Mutating a minibinder against the ribonuclease P protein component

The starting design was a 90-residue minibinder that rested three strands and nearby loops against the ribonuclease P protein component from Chloracidobacterium. All structures and binding outcomes described here were computed, not measured.

Target sequence: MTDVERPVAPVSCRFTKQARLRTPREFQRVYRQGRQLHSSLFTIFVAPNRLGRTRLGITASRKVSKSAVVRNRCRRRLREVFRRQQATLPVGWDIVVNVKFQLTTASYALIEQEFTRLMEKLSKLAAGSPAEPTGEVSD

Starting design: KKLKYFLVENYDEDNGEYVLPLFVFDEDDDQDFIDFDYISVRFKPDSDGGLTAIIDFDIELFDKKIVKTFLRKAKKYEKKVKKKLKKLKQ

Co-folded model of the target and the binder:
């Protein structure tokens, strides 16, 4: 009785292929059209898409580290942060994270804190123009 | 393998800078992600009408032909930014 692995995991808890930017053209669009959100750990570019879901791309250059192992660790930690917050993010955005050197030594808690802070700014952008106050015209 | 690149002309509203990143990638890399490398220059308007250029990469880490192309494009973009700022002043 060894085949009981039938998990009913929510799709929102996985970092699927559909949640990734996969091509240079997709990254280029976000870099060209996107708004920039800055942190000491990374710069995050955000651009709306027409897909009904939010996607993640990660850029870690050799300026961050010459070690591919280190750069891959940065990507894995960022994917985990994104995966845990994915259900709470605005829908329909492409997000590209440009890693800075400081991420390589940052605690997971700090990475999560800074990512959350910038995603709150994204939520404000996603809300668009706020509804007008319901106050009366004074003049 | 054959390295490819693209450039993006951008404006950083938070810092008030005109930015020109060049992104380098290996199109033949068969991974679940793209491993971009990049170099960039930022142009910050001075209070007296000039531009300060800031290069935030080590050019020795990059292919010499790519760096030469980048510097040529950066000079072209600098001229474009200067024209734009002159127009806004008028």
């Amino acid at each position: 009785m060894t085949d009981v692995e039938r998990p009913v995991a929510p799709v929102s808890c996985r970092f699927t292929k559909q949640a990734r930017l996969r091509t240079p053209r997709e990254f280029q669009r976000v870099y060209r059209q996107g708004r920039q959100l800055h942190s000491s750990l990374f710069t995050i570019f955000v651009a709306p898409n027409r897909l009904g879901r939010t996607r993640l791309g990660i850029t870690a250059s050799r300026k961050v580290s010459k070690s591919a192992v280190v750069r891959n660790r940065c990507r894995r930690r960022l994917r985990e942060v994104f995966r845990r917050q994915q259900a709470t993010l605005p829908v329909g955005w492409d997000i590209v994270v440009n890693v800075k050197f400081q991420l390589t030594t940052a605690s997971y808690a700090l990475i999560e804190q800074e990512f959350t802070r910038l995603m709150e700014k994204l939520s404000k952008l996603a809300a668009g123009s706020p509804a007008e106050p319901t106050g009366e015209v004074s003049d | 393998k054959k390295l490819k690149y693209f450039l993006v002309e951008n404006y950083d509203e938070d810092n008030g800078e005109y930015v020109l990143p060049l992104f380098v990638f290996d199109e033949d890399d068969d991974q679940d992600f793209i491993d971009f490398d990049y170099i960039s220059v930022r142009f910050k308007p001075d209070s007296d009408g000039g531009l300060t250029a800031i290069i935030d990469f080590d050019i020795e880490l990059f292919d010499k032909k790519i760096v030469k192309t980048f510097l040529r494009k950066a000079k072209k973009y600098e001229k474009k930014v200067k024209k734009k700022l002159k127009k806004l002043k008028q």

The binder's F6, V8, F23, F25, I34 and F36 covered a target helix bearing P24, F27 and Y31, while its D32, D35 and D37 paired with target arginines. Each trial mutated the baseline, meaning the best design so far.

Trial 1 combined F23->D and F36->L. Binder F23 had touched target Y31, and F36 had lain against target P24, F27 and T59. The variant scored far below the baseline and could not be placed reliably. Charging one hydrophobic position and shrinking another probably disrupted this nonpolar patch.

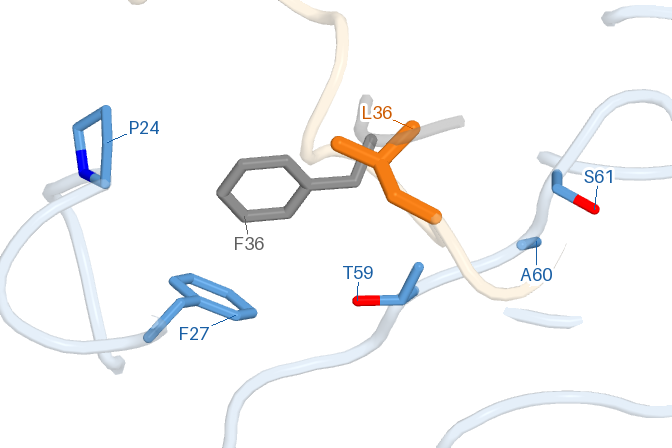
F36->L, overlaid on the earlier pose, with the old side chain gray, the new one orange, and target residues including P24, F27 and T59 blue. Only one of the repeated predictions is pictured each time, with dashes for its possible hydrogen bonds; the description keeps to bonds found in a majority of the models.

Trial 2 made D35->T and Y38->E. D35 had formed salt bridges with target R71 and R75, and Y38 had touched target T59 and S61. The result was about level with the baseline, which stayed. T35 merely rested against R75, while E38 paired with target K63, so a gain may have offset a loss.

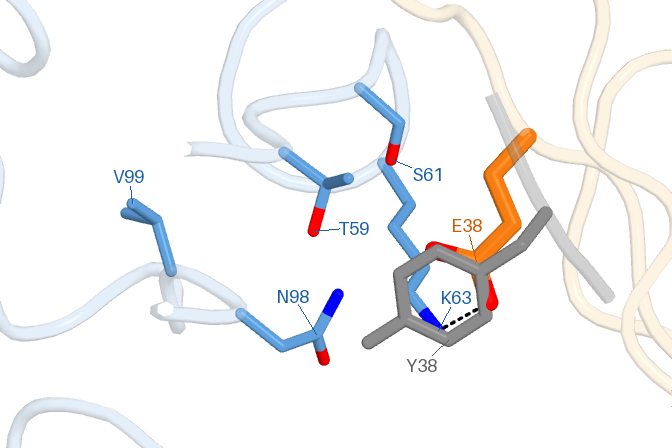
Y38->E beside target T59, S61 and K63.

Trial 3 paired F25->Y, against target P24, with F57->I, which altered a residue grazing target K63. Predicted binding was essentially unchanged, and neither mutation was kept. Y25 still met P24 and I57 had no lasting partner. The binder shifted, gaining contact with target Q36 but losing others, perhaps an even trade.

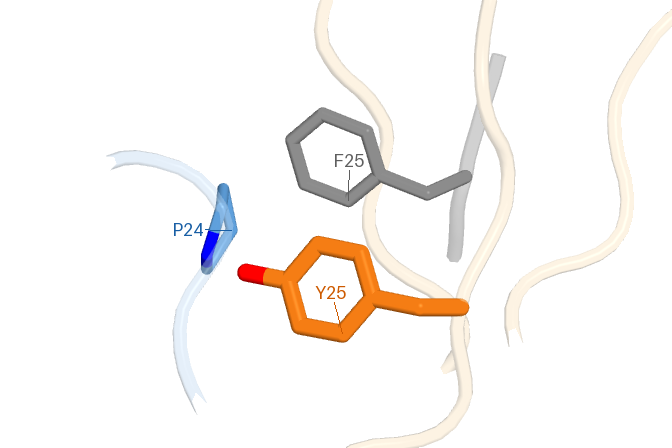
F25->Y next to target P24.

Trial 4 tested F36->V alone, at the contact with target P24, F27 and T59. This variant was expected to be a weaker binder and had no dependable pose. Valine is probably too short to span the surface that the ring covered.

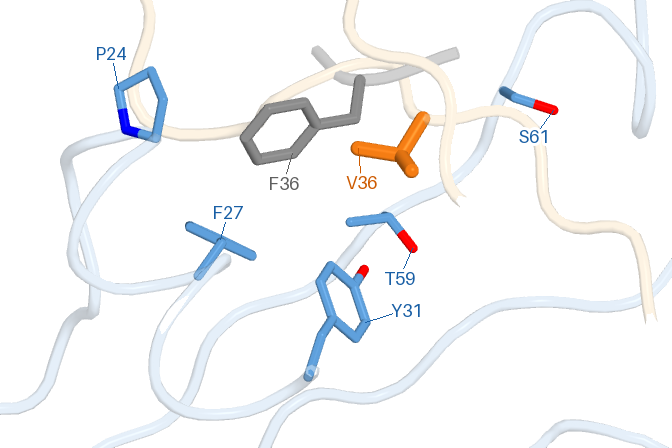
F36->V facing target P24, F27 and T59.

Trial 5 introduced D32->E and F33->G into a binder loop, where D32 had paired with target R20 and F33 had leaned on target R75. It scored below the baseline, with its placement uncertain. Glycine may have loosened the loop, or the longer acid may have fitted poorly.

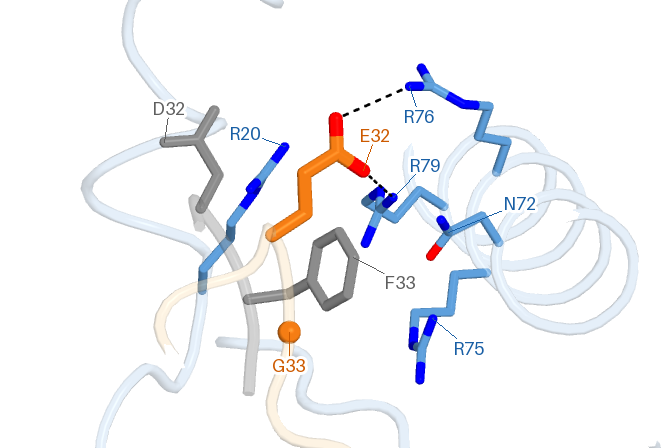
D32->E and F33->G near target R20 and R75.

Trial 6 combined L7->A with F25->Y. L7 had only brushed target Q28, and F25 had touched target P24. The variant scored above the baseline and replaced it. A7 made no consistent contact and Y25 stayed against P24, so the contacts did not explain the gain, and neither mutation could be credited alone.

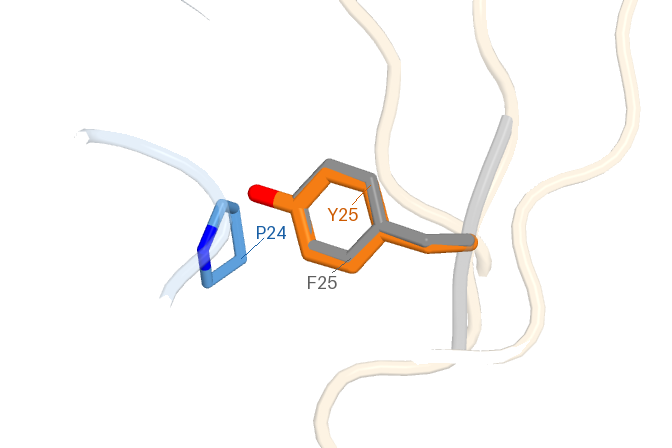
F25->Y beside target P24.

Trial 7 made D12->N and D37->K. In the new baseline, D12 hydrogen-bonded to target H38, while D37 touched target S61 and held target R62 by both backbone and side chain. The variant was expected to be a far weaker binder, and no clear pose emerged. Lysine beside R62 probably turned attraction into repulsion, though N12 may also have contributed.

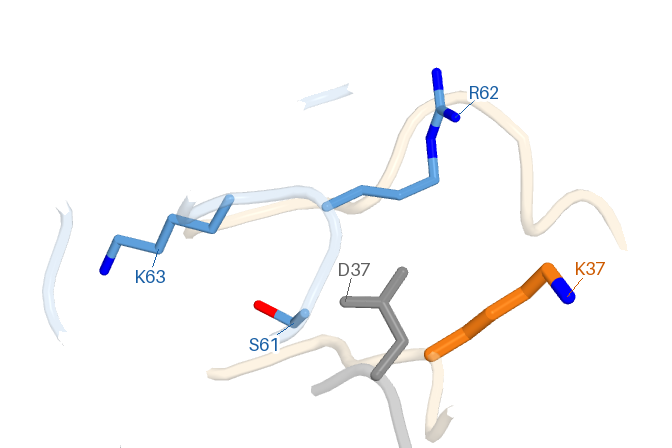
D37->K near target S61, R62 and K63.

Trial 8 used F36->Y to add a hydroxyl to the ring lying against target P24, F27 and T59. It scored below the baseline. Y36 kept F27 and T59 but lost P24, and binder L61 let go of target R62. The site seemed to have little room for an extra polar group.

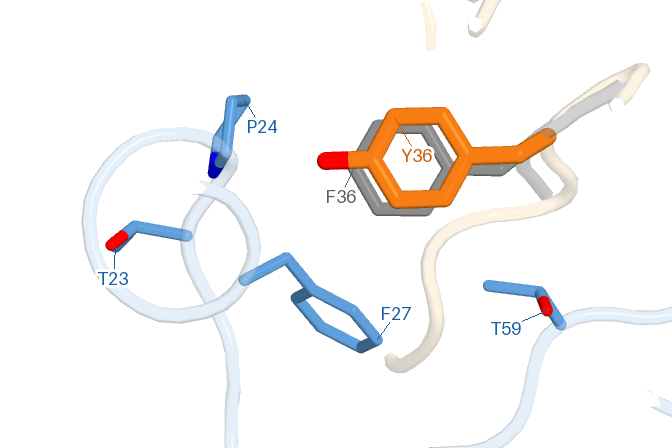
F36->Y among target P24, F27 and T59.

Trial 9 joined D12->N with D32->A. D12 had hydrogen-bonded to target H38, and the backbone of D32 to target R20. The pair scored far below the baseline, without a trustworthy placement. Removing two negative charges plausibly reduced attraction to this basic target, although their separate costs were unknown.

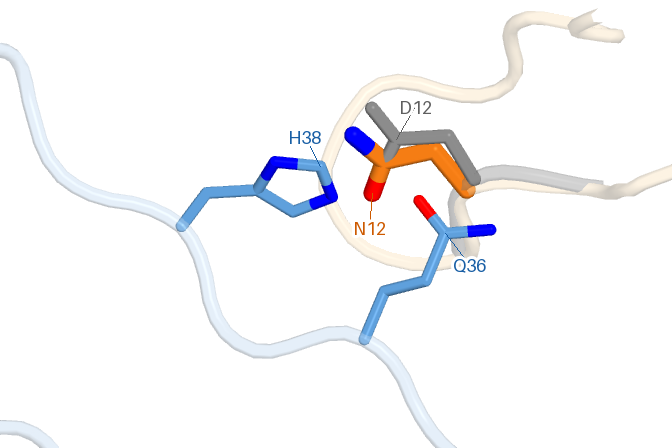
D12->N, overlaid on the earlier pose, near target Q36 and H38.

Trial 10 tested I34->S and D37->Y. I34 had nestled among target R22, T23, P24 and F27, and D37 had engaged target S61 and R62. A far weaker binder was predicted, with no settled pose. Serine likely gave up hydrophobic contact, and tyrosine could not supply the charge for a salt bridge.

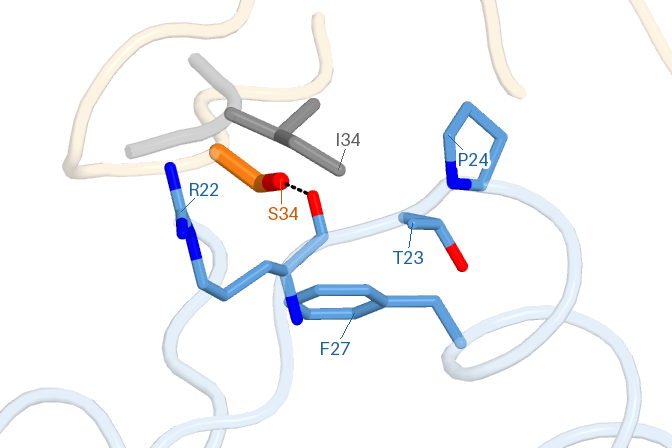
I34->S beside target R22, T23, P24 and F27.

Trial 11 made the single mutation F23->Q, replacing the ring that met target Y31. It scored far below the baseline and could not be positioned with confidence. A neutral polar residue was enough to do this, suggesting that the site needed a hydrophobic side chain.

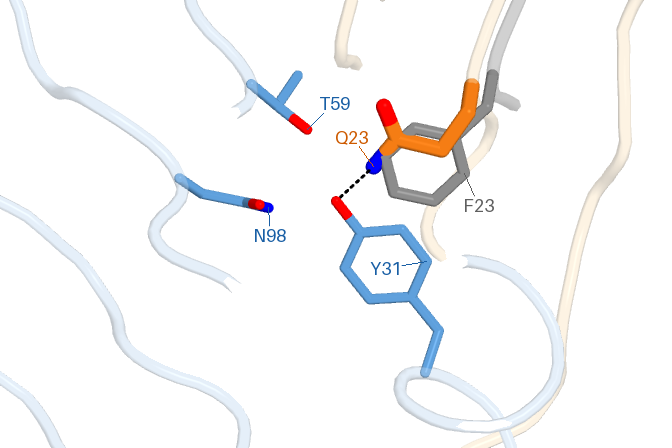
F23->Q near target Y31, T59 and N98.

Trial 12 placed P21->R in the binder's second strand, where proline had no regular target contact. The variant scored far above the baseline and took its place. R21 hydrogen-bonded to target Q36 and lay against target F45, while binder N10 gained hydrogen bonds to the backbone of target R32 and G34. Arginine's reach probably helped, and removing proline, which lacks a backbone NH, may also have steadied the strand.

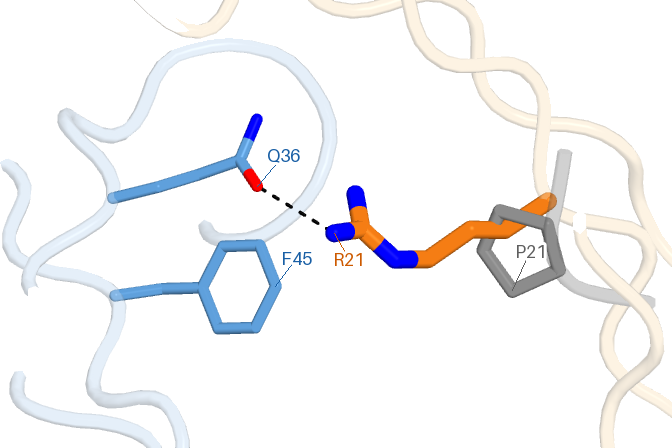
P21->R with target Q36 and F45.

Trial 13 combined D29->E and D35->W. D29 had no steady partner, whereas D35 bridged target R71 and R75. The variant was expected to be a weaker binder. E29 remained unengaged and W35 only skimmed R75, so the lost salt bridges were the likelier cause.

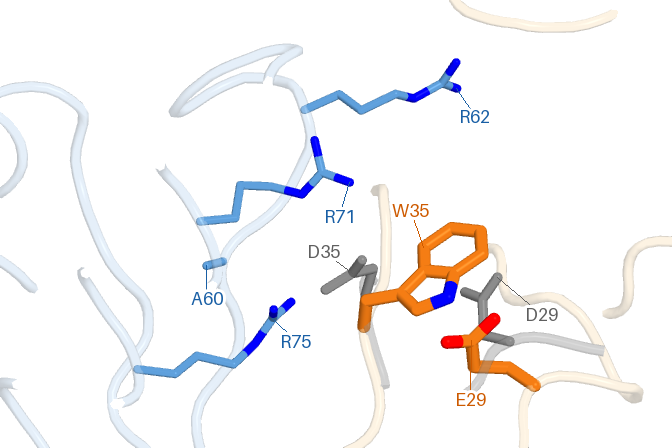
D35->W and D29->E, shown with target R71 and R75.

Trial 14 paired D14->E with Y38->E. In this baseline, D14 formed a salt bridge with target R35, and Y38 scarcely reached target N98. The variant scored above the baseline, and both mutations were carried forward. E14 now rested against target H38, while E38 formed a salt bridge with target K63 and a hydrogen bond with N98. Unlike in trial 2, binder D35 was intact, which may have let the new pairing pay off, though E14 could share the credit.

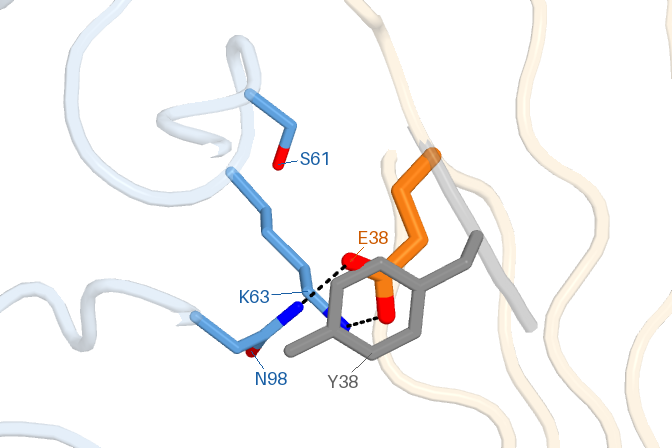
Y38->E among target S61, K63 and N98.

Trial 15 made D35->A and E38->F. D35 had paired with target R71 and R75, and E38 with target K63 and N98. This design scored far below the baseline. A35 hardly reached R75, and F38 held K63 only through its own backbone. Losing salt bridges at both sites was the probable reason.

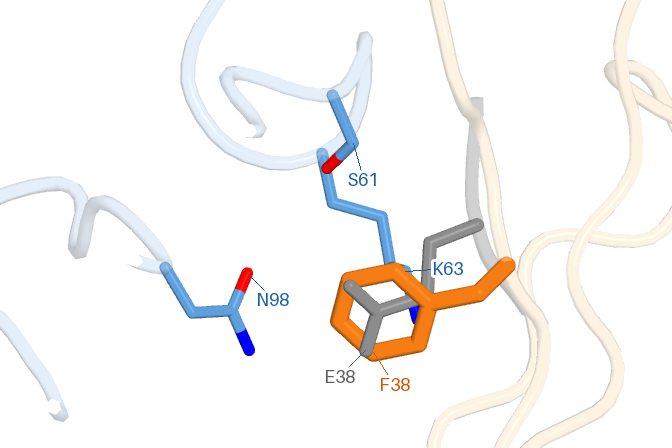
E38->F among target S61, K63 and N98.

Trial 16 tested F23->I with F36->Y. F23 by then touched target Y31 and T59, and F36 still covered target P24, F27 and T59. The result was expected to be a far weaker binder. I23 kept only Y31, Y36 kept only T59, and binder I34 lost target T23 and P24, suggesting that the hydrophobic cluster had loosened.

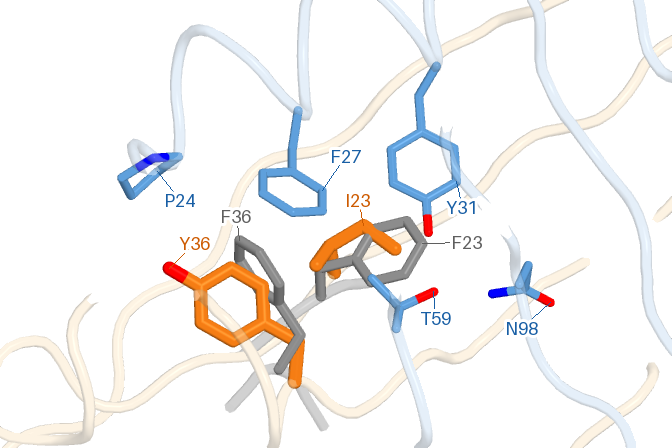
F36->Y and F23->I facing target P24, F27, Y31 and T59.

Trial 17 changed the same two rings, with the same starting contacts, through F23->Y and F36->L. It scored below the baseline. Y23 preserved its contacts and added a hydrogen bond to target N98, but L36 reached only target F27. The added bond apparently could not make up for the lost coverage.

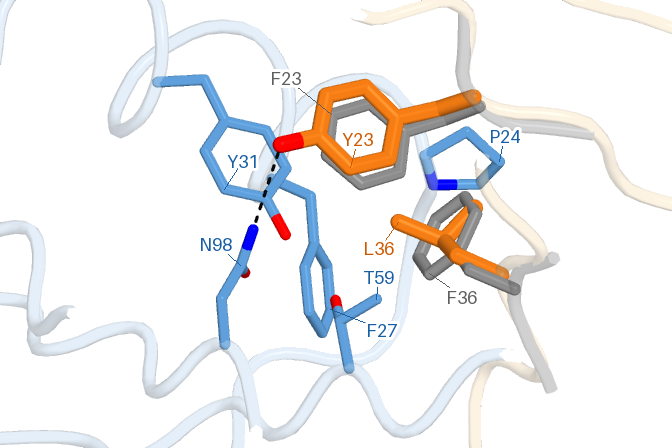
F36->L and F23->Y near target F27, Y31, T59 and N98.

The best design overall came from trial 14 and carried L7->A, D14->E, P21->R, F25->Y and Y38->E. It scored far above the starting design, and its interface was predicted with confidence.

Final design: KKLKYFAVENYDEENGEYVLRLFVYDEDDDQDFIDFDEISVRFKPDSDGGLTAIIDFDIELFDKKIVKTFLRKAKKYEKKVKKKLKKLKQ

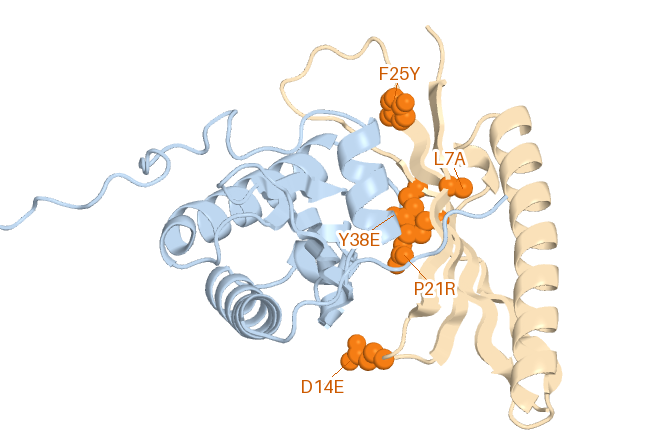
The final complex, with the target pale blue, the binder pale orange and side chains that differ from the start as orange spheres.

Against this target, the predictions favored a hydrophobic core of binder F23, I34 and F36 over target P24, F27, Y31 and T59. Phenylalanine suited both ring positions: every variant replacing either scored lower, even with tyrosine. Around that core they favored acidic side chains, with binder D32 at target R20, D35 at R71 and R75, D37 at R62, and E38 at K63 and N98, along with binder D12 at target H38. Evidence for these acids and for I34 came from paired mutations, so their individual weights remained uncertain.

The predictions also strongly favored arginine over proline at binder position 21, showing that a well-placed positive charge could suit this basic target, although its direct contacts were not evident in the final model. They disfavored shrinking the core side chains, making them polar, or trading the paired acids for neutral or positive residues.